# Antibody Fv substitutions against a Streptomyces helix-turn-helix regulator

The target is a helix-turn-helix transcriptional regulator from Streptomyces.

Target sequence: MRPSASPYCPYCKLGEPERWDNETEWIRQGFLRIPDLTDRELEMFKEMTCGPSNEELGKRLGMTVRTVKFHLENMRGKLGGLSRVQTCLLAVHHRIATCPAGHV

Starting Fv, numbered sequentially along each chain: VH: QVQLVQSGAEVKKPGASVKVSCKASGYTFTSYYIHWVRQAPGQGLEWMGYINPSSGTTSYHQNFKDRVTMTRDTSISTAYMELSRLRSDDTAVYYCARGYPDYLPGSLFPIWGQGTTVTVSS VL: DIVMSQSPSSLSASVGDRVTITCKSSQSILLSWLDIDFLAWYQQKPGKSPKLLIYWGLMLKSGVPDRFSGSGSGTDFTLTISSLQPEDFATYYCQQSYSGYTFGQGTKLEIK

The two are predicted to dock like this:
């Protein structure tokens, strides 16, 4: 149980003790590892908020699909072995949590 | 490979201005905020402000907001900090630092320039 | 501004000693929904730029020796060096990045 003052949300289950401990801990562990990403991995990570294909990532980042796969595999391993979908979700959470405007 | 190289030492008189440059290499310059931090002799670190090199947007600490201007030239991957109406207590080493990740809350400074000594004396 | 207060301001120790340095923030710097404190520790040697050691209270920056560790949460934080080496004599700064950016005033660690 976290001692945080965050309110429970019945729609997203945020703040629910068992759900937080079991289903969202990968978010915290992944978040803690974001600073371990290389510049290229971080650049790719930030582009994952929209769930892009490897081809789309390659076009946006000026990389071959082979290079995208290499960086993606290394990034996911650093973030705790996340699935591609978990990595995209983490990227969204990171964007929200670190937005300069503070909208979280 | 990632590197920030600053301009050389400056000696100024009170009332003058100084403009320190910070040239970035080894990464995409517009992807990370550049922060400026100074350190007076024998003193601690004092955060002055940042610039977002992509947009040119700045934020200045209250203590410097009326005297500091932070700019950049993206064509040469260089950030600048100009401090006007210099006083003797502005004598310090001025550092640029690259934020990482690039967002504001939780941002870290793993990469710093070598520092620029600015001496303000009569 | 969130004020960061370090203690002690200076410390003398011998190679092999265990050293602790504390840092206290004037308000919580915890991102509560992730349980992550936005606190970093830097090492600075004379004439050199600061070097990041510990980030977000407890994470060791890659390449930093594991004799360095961070602990604490909320407002009270500790940097520990388990067995001092000759290269560890330096000034240490904590820094918050929760709201703005402020550094502690520093702790100078000197050879005894």
């Amino acid at each position: 149980m976290r001692p945080s003052a965050s309110p429970y949300c019945p729609y997203c289950k945020l703040g629910e003790p068992e759900r937080w401990d079991n289903e969202t801990e990968w978010i915290r562990q992944g978040f803690l590892r974001i600073p371990d990403l290389t510049d290229r991995e971080l650049e790719m990570f930030k582009e994952m908020t929209c769930g892009p294909s490897n081809e789309e990532l390659g076009k946006r980042l000026g990389m071959t699909v082979r290079t995208v796969k290499f960086h993606l595999e290394n990034m996911r391993g650093k973030l705790g072995g996340l699935s591609r979908v978990q990595t995209c979700l983490l990227a969204v959470h990171h964007r929200i949590a670190t937005c300069p405007a503070g909208h979280v | 490979q990632v590197q920030l190289v600053q301009s050389g030492a400056e000696v100024k008189k009170p009332g003058a201005s100084v403009k320190v440059s910070c040239k970035a290499s080894g990464y995409t310059f517009t992807s990370y905020y550049i922060h400026w931090v100074r350190q007076a002799p024998g003193q601690g670190l004092e955060w002055m402000g940042y610039i977002n090199p992509s947009s040119g947007t700045t934020s200045y600490h209250q203590n410097f907001k009326d005297r500091v201007t932070m700019t950049r030239d993206t064509s040469i991957s260089t950030a600048y900090m100009e401090l006007s109406r210099l006083r003797s207590d502005d004598t310090a080493v001025y550092y640029c630092a690259r934020g990482y990740p690039d967002y504001l809350p939780g941002s870290l400074f793993p990469i710093w320039g070598q520092g620029t000594t600015v001496t303000v004396s009569s | 501004d969130i004020v960061m207060s370090q203690s002690p301001s200076s410390l003398s120790a011998s190679v092999g000693d265990r050293v602790t340095i504390t840092c206290k923030s004037s308000q919580s710097i915890l991102l509560s929904w992730l349980d992550i404190d936005f606190l970093a520790w830097y090492q600075q040697k004379p004439g050199k730029s600061p070097k990041l050691l510990i980030y977000w209270g407890l994470m060791l920056k890659s390449g930093v020796p594991d004799r360095f560790s961070g602990s604490g949460s909320g407002t009270d934080f500790t940097l520990t060096i388990s067995s001092l080496q000759p290269e560890d004599f330096a000034t240490y700064y904590c820094q918050q990045s929760y709201s703005g950016y402020t550094f502690g005033q520093g702790t100078k660690l000197e050879i005894k």

All structures and binding outcomes here are computed predictions, and none comes from an experiment.

## Candidate 1: light-chain Asp35Asn

Light-chain Asp35Asn, in CDR-L1, leaves the score about unchanged. The neutral amide gives up a salt bridge with target Arg2, while the backbone hydrogen bond to target Arg28 survives, so the charge appears dispensable. The starting design remains the parent sequence, the best so far and the base for the next candidate.

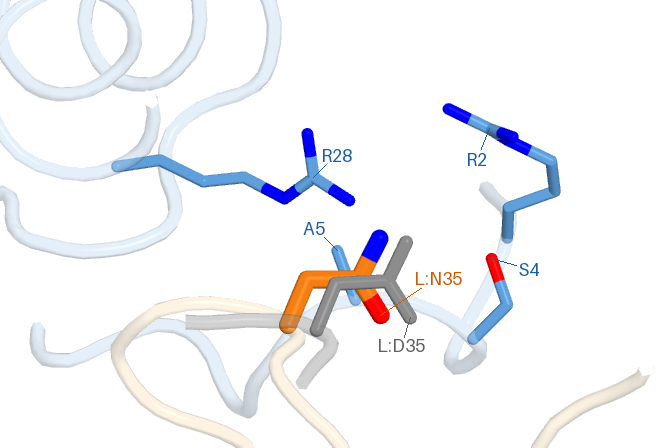
Light-chain Asp35Asn, with the old side chain gray, the new one orange and target residues, including Arg2 and Arg28, blue. Here and below, any dashes link polar atoms that lie close in one sampled model; the text goes by what most predictions agree on, which may be fewer bonds.

## Candidate 2: heavy-chain Leu104Pro, light-chain Trp33Ser

Heavy-chain Leu104Pro with light-chain Trp33Ser scores level with the parent sequence and is not kept. CDR-H3 loses the leucine's contact with target Pro100, and CDR-L1 the tryptophan's with target His93 and Ala97. The Fv shifts, and new contacts, including a hydrogen bond from heavy-chain Tyr100 to target His94, may compensate.

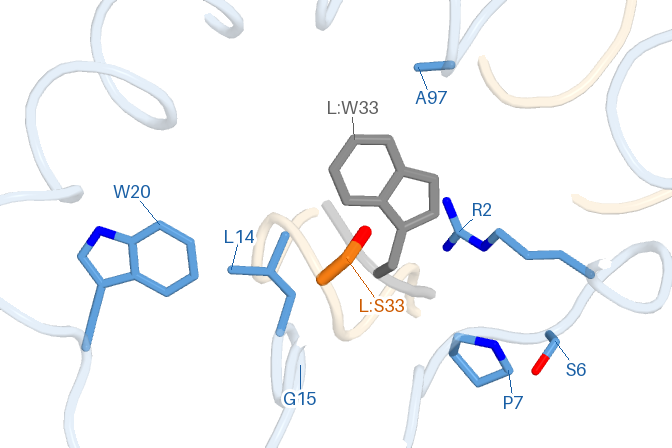
Light-chain Trp33Ser with target Leu14, Trp20 and Ala97.

## Candidate 3: heavy-chain Tyr100Leu

Heavy-chain Tyr100Leu is inferior by the score. This CDR-H3 tyrosine lies against target Pro35 and Leu42 and hydrogen-bonds to the backbone of target Leu37 and Thr38. With leucine the Fv cannot be placed reliably, which suggests that hydrophobicity alone is not enough here.

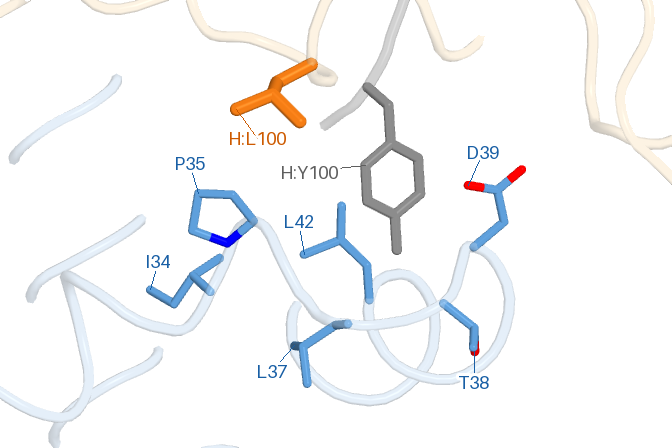
Heavy-chain Tyr100Leu among target Pro35, Leu37, Thr38 and Leu42.

## Candidate 4: light-chain Trp33Ser and Asp35Asn

Combining light-chain Trp33Ser and Asp35Asn makes no real difference to the score, and the parent sequence stands. Contacts with target His93, Ala97 and Arg2 disappear, while the backbone bond to target Arg28 persists. Neither original side chain seems essential.

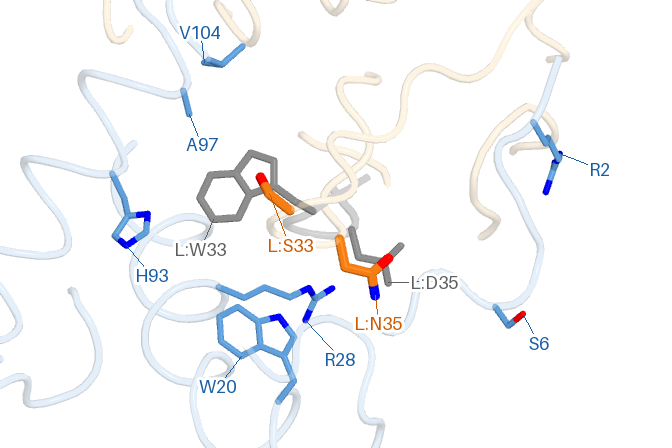
Light-chain Trp33Ser and Asp35Asn with target Arg2, Arg28, His93 and Ala97.

## Candidate 5: heavy-chain Asp102Gln, light-chain Tyr55Phe

By the score, heavy-chain Asp102Gln with light-chain Tyr55Phe is inferior. In the parent sequence, the CDR-H3 aspartate pairs with target Lys46, and the framework tyrosine hydrogen-bonds to target Asp36 and the Leu32 backbone. The charge and the hydroxyl go together and no dependable complex is predicted, so either could be responsible.

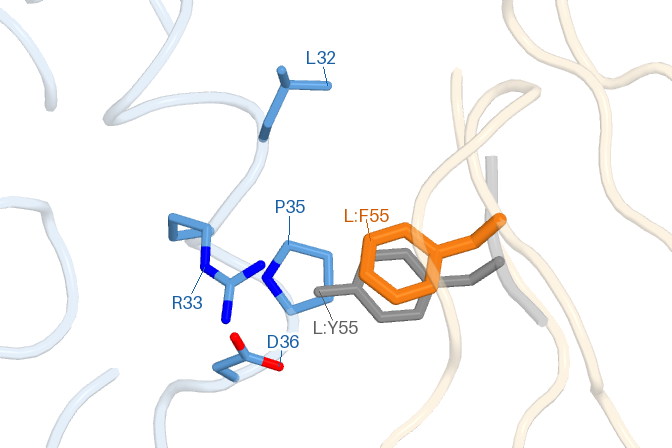
Light-chain Tyr55Phe beside target Leu32, Pro35 and Asp36.

## Candidate 6: light-chain Ser32Asp and Ile36Leu

Light-chain Ser32Asp and Ile36Leu, both in CDR-L1, give an inferior score. The original serine bonds to target Arg2 through its backbone, and the isoleucine nestles against target Arg28, Phe31 and Leu32. The new arrangement is uncertain; either the added charge or the altered branching might disturb it.

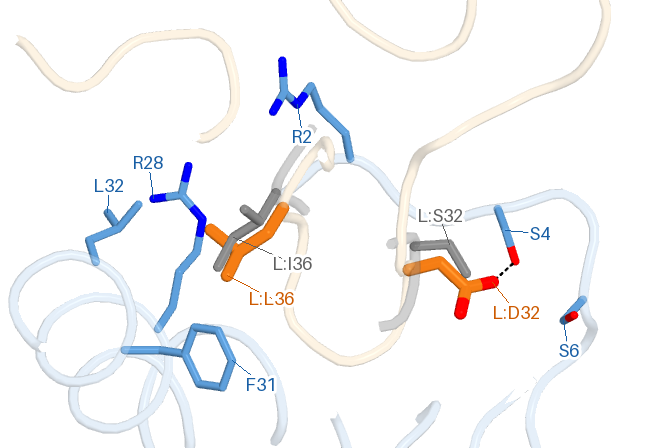
Light-chain Ser32Asp and Ile36Leu with target Arg2, Arg28, Phe31 and Leu32.

## Candidate 7: heavy-chain Ser31Tyr, light-chain Ile36Leu

Heavy-chain Ser31Tyr with light-chain Ile36Leu is inferior by the score. The CDR-H1 serine has no lasting target contact to lose, and the new complex is unresolved. Both candidates carrying Ile36Leu fall behind, hinting that the patch around target Phe31 prefers isoleucine's shape, though neither isolates that substitution.

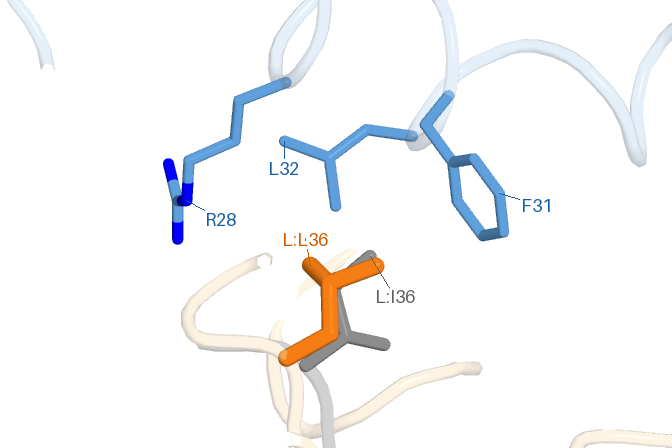
Light-chain Ile36Leu next to target Arg28, Phe31 and Leu32.

## Candidate 8: heavy-chain Tyr100Ile

With heavy-chain Tyr100Ile, the design is far inferior by the score. No trustworthy placement emerges. Like leucine, isoleucine lacks the flat ring that meets target Pro35 and Leu42, and its branching close to the backbone may further strain the loop.

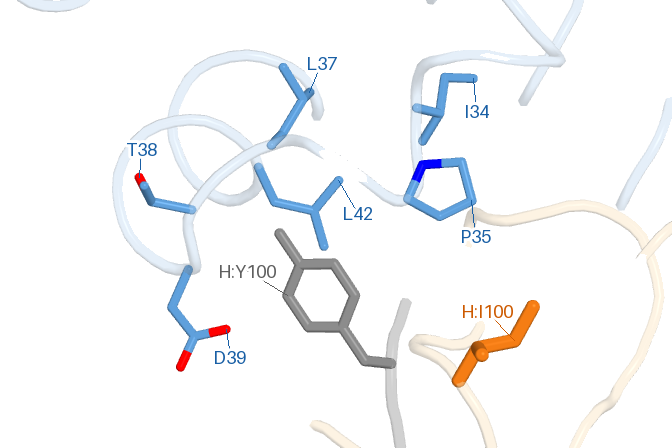
Heavy-chain Tyr100Ile among target Pro35, Leu37, Thr38 and Leu42.

## Candidate 9: heavy-chain Asp102Gly, light-chain Asp35Asn

Heavy-chain Asp102Gly with light-chain Asp35Asn is superior by the score and becomes the parent sequence. Glycine forfeits the salt bridge with target Lys46, but the heavy-chain Pro101 backbone now bonds to that lysine, and heavy-chain Tyr103 reaches target Pro100. The asparagine still meets target Arg2 and Arg28. Since Asp35Asn alone is neutral, glycine probably drives the gain, perhaps by letting CDR-H3 settle differently.

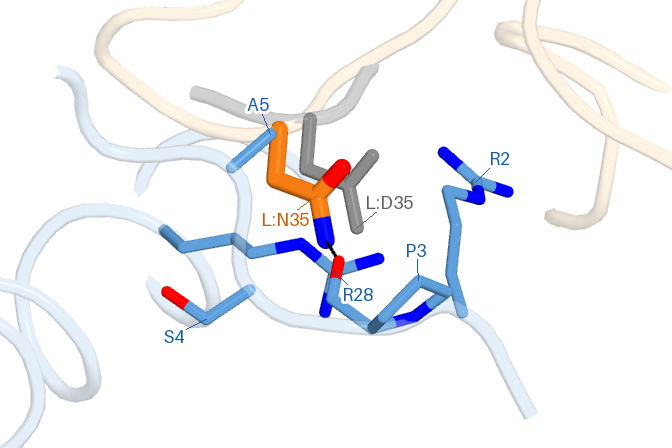
Light-chain Asp35Asn with target Arg2, Pro3 and Arg28.

## Candidate 10: heavy-chain Gly102Ile, light-chain Leu34Tyr

The pairing of heavy-chain Gly102Ile and light-chain Leu34Tyr is inferior by a wide margin in score. The glycine only grazes target His94 and Thr98, whereas the leucine rests on target Ile27 and Phe31. Extra bulk at either site could spoil the fit, but the predicted complex is too uncertain to say which.

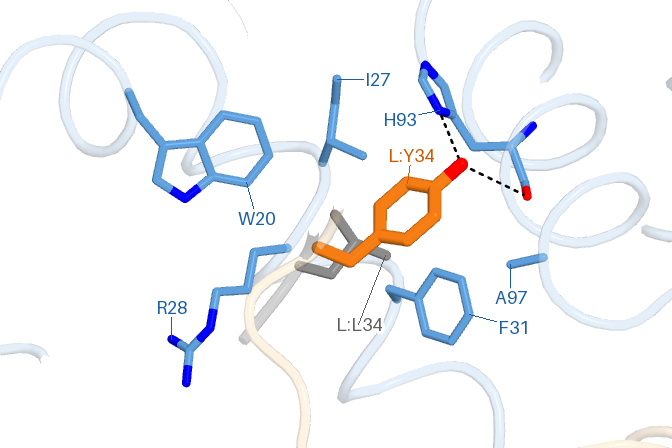
Light-chain Leu34Tyr near target Ile27, Arg28 and Phe31.

## Candidate 11: light-chain Phe38Val and Tyr55Asn

Light-chain Phe38Val and Tyr55Asn together yield a far inferior score. The CDR-L1 phenylalanine touches target Phe31, and the tyrosine covers target Pro35 while hydrogen-bonding nearby. The smaller replacements plausibly leave this nonpolar surface poorly covered, although no reliable structure confirms it.

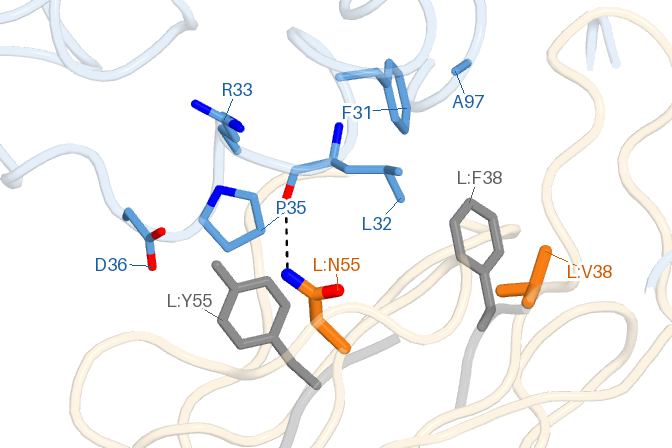
Light-chain Phe38Val and Tyr55Asn with target Phe31, Leu32, Pro35 and Asp36.

## Candidate 12: heavy-chain Tyr27Gly, light-chain Leu58Glu

By the score, heavy-chain Tyr27Gly with light-chain Leu58Glu is superior, and both enter the parent sequence. Where the CDR-L2 leucine merely brushes target Arg28, glutamate forms a salt bridge. Heavy-chain position 27 stays marginal to the interface, but its CDR-H1 neighbors Thr28 and Tyr32 gain hydrogen bonds to target Glu43. Charge pairing and a freer loop may both contribute.

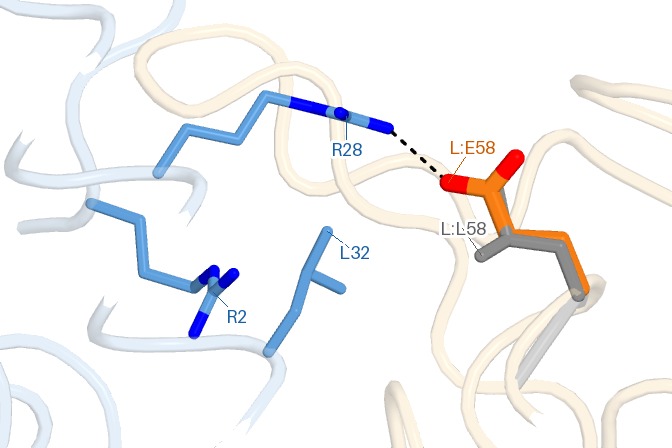
Light-chain Leu58Glu with target Arg2, Arg28 and Leu32.

## Candidate 13: heavy-chain Pro105Arg

Heavy-chain Pro105Arg, in CDR-H3, earns a superior score and is carried forward. Arginine keeps proline's contact with target Thr98 and adds a hydrogen bond between their backbones. Proline has no amide hydrogen to donate, so the benefit may owe more to the main chain than to the charge. Light-chain Glu58 also gains a salt bridge with target Arg2.

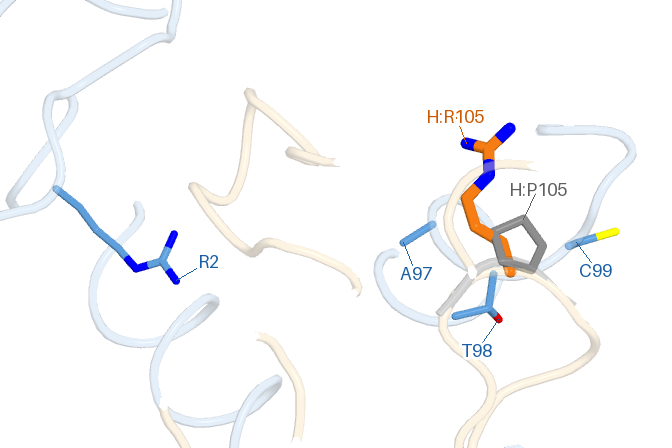
Heavy-chain Pro105Arg beside target Ala97, Thr98 and Cys99.

## Candidate 14: heavy-chain Arg105Tyr, light-chain Trp56Lys

Heavy-chain Arg105Tyr plus light-chain Trp56Lys is far inferior by the score. The arginine engages target Thr98, and the CDR-L2 tryptophan spans target Phe31, Leu32 and Pro35. Lysine is probably a poor match for that hydrophobic patch, but the new geometry is unclear and the tyrosine may share the blame.

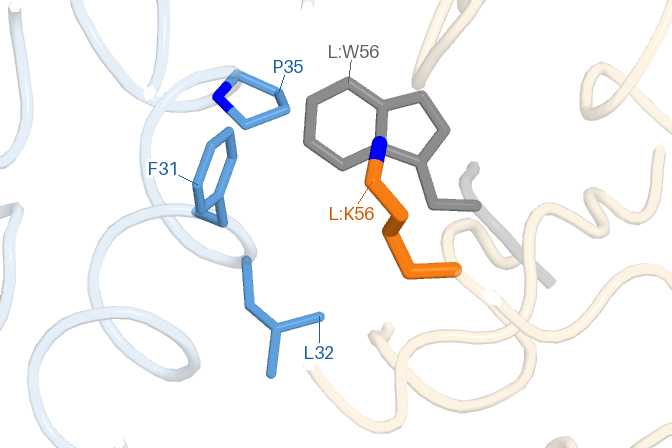
Light-chain Trp56Lys with target Phe31, Leu32 and Pro35.

## Candidate 15: heavy-chain Pro101Val

The score marks heavy-chain Pro101Val as inferior. Valine retains contact with target Ile34 and Pro35 but loses Leu42, and its backbone bond moves from target Lys46 to His94. Heavy-chain Tyr103 also leaves target Cys99. Proline's ring may hold CDR-H3 in a shape that suits this surface.

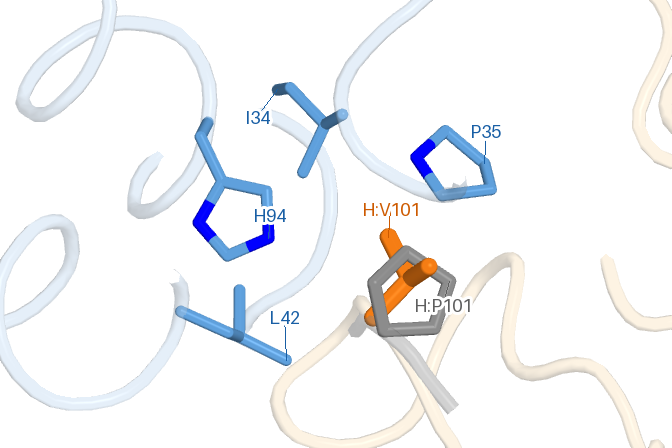
Heavy-chain Pro101Val among target Ile34, Pro35, Leu42 and His94.

## Candidate 16: heavy-chain Tyr100Phe, light-chain Tyr55His

Heavy-chain Tyr100Phe with light-chain Tyr55His roughly ties the parent sequence, which is retained. Phenylalanine still lies against target Pro35 and Leu42, without the hydrogen bonds to Leu37 and Thr38. Histidine preserves the contact with target Pro35 and the bond to the Leu32 backbone. Given the leucine and isoleucine results, heavy-chain position 100 seems to need its ring more than its hydroxyl, though new bonds elsewhere in CDR-H3 may offset a loss.

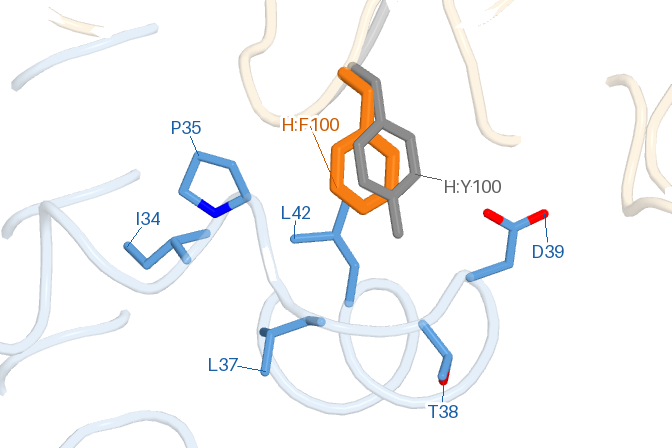
Heavy-chain Tyr100Phe among target Pro35, Leu37, Thr38 and Leu42.

## Candidate 17: heavy-chain Gly27Val, light-chain Phe38Ile

Together, heavy-chain Gly27Val and light-chain Phe38Ile are inferior by the score. Isoleucine does not maintain the ring's contact with target Phe31. Valine only skims target Arg40, and target Glu43 trades its contacts with heavy-chain Tyr32 for a bond to heavy-chain Ser31. Either change could account for the decline.

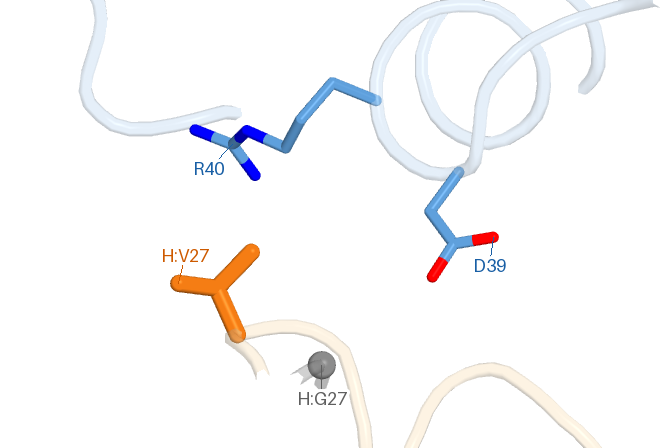
Heavy-chain Gly27Val near target Asp39 and Arg40.

## Candidate 18: heavy-chain Tyr103His and Arg105Pro

Heavy-chain Tyr103His and Arg105Pro produce a far inferior score. The tyrosine lies against target Lys46, Arg95 and Cys99, whereas histidine reaches only Pro100, and both positions lose their backbone bonds to target Thr98. Restoring proline undoes an earlier gain, so histidine's own share is unknown.

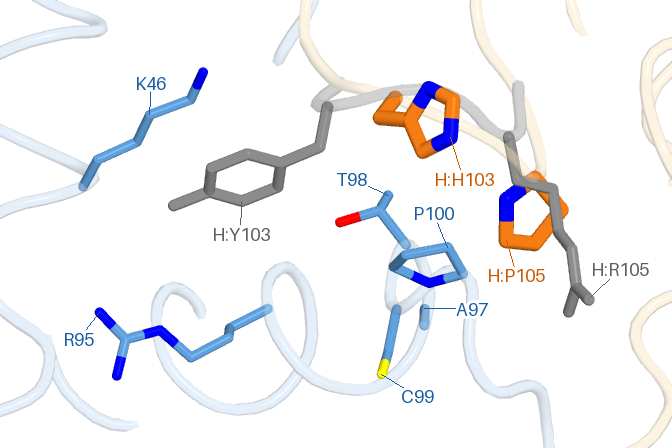
Heavy-chain Tyr103His and Arg105Pro with target Lys46, Arg95, Thr98, Cys99 and Pro100.

## The final design

Candidate 13 is the best overall and is far superior to the starting design by the score. It carries heavy-chain Tyr27Gly, Asp102Gly and Pro105Arg with light-chain Asp35Asn and Leu58Glu, and its interface is predicted with confidence.

Final sequence: VH: QVQLVQSGAEVKKPGASVKVSCKASGGTFTSYYIHWVRQAPGQGLEWMGYINPSSGTTSYHQNFKDRVTMTRDTSISTAYMELSRLRSDDTAVYYCARGYPGYLRGSLFPIWGQGTTVTVSS VL: DIVMSQSPSSLSASVGDRVTITCKSSQSILLSWLNIDFLAWYQQKPGKSPKLLIYWGEMLKSGVPDRFSGSGSGTDFTLTISSLQPEDFATYYCQQSYSGYTFGQGTKLEIK

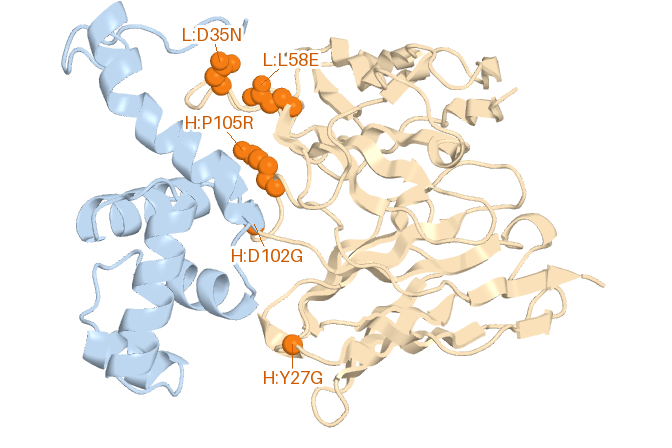
The whole final complex, with the target pale blue, the binder pale orange and side chains that differ from the start as orange spheres.

## What the predictions favor against this target

The predictions favor aromatic and hydrophobic cover over target Phe31, Leu32, Pro35 and Leu42. The clearest evidence is in the heavy chain, for an aromatic ring at 100 and proline at 101. Light-chain Leu34, Ile36, Phe38 and Trp56, with a hydrogen-bonding ring at 55, appear to complete that cover, though their support comes only from paired substitutions.

Around this core, the favored heavy chain has glycine at 102, tyrosine at 103 and, at 105, a residue such as arginine whose backbone can bond to target Thr98. Heavy-chain Arg98 and Tyr32 meet the acidic target residues Asp39 and Glu43, but neither is varied. Light-chain Glu58, facing target Arg2 and Arg28, is favored in combination with heavy-chain Gly27.

Predicted binding suffers with aliphatic replacements at heavy-chain 100 or 101, and in pairs that shrink, enlarge or charge the light-chain residues around target Phe31, so these are the changes to avoid. Not every modelled contact needs preserving: light-chain Trp33 and the salt bridges of light-chain Asp35 and heavy-chain Asp102 all appear expendable.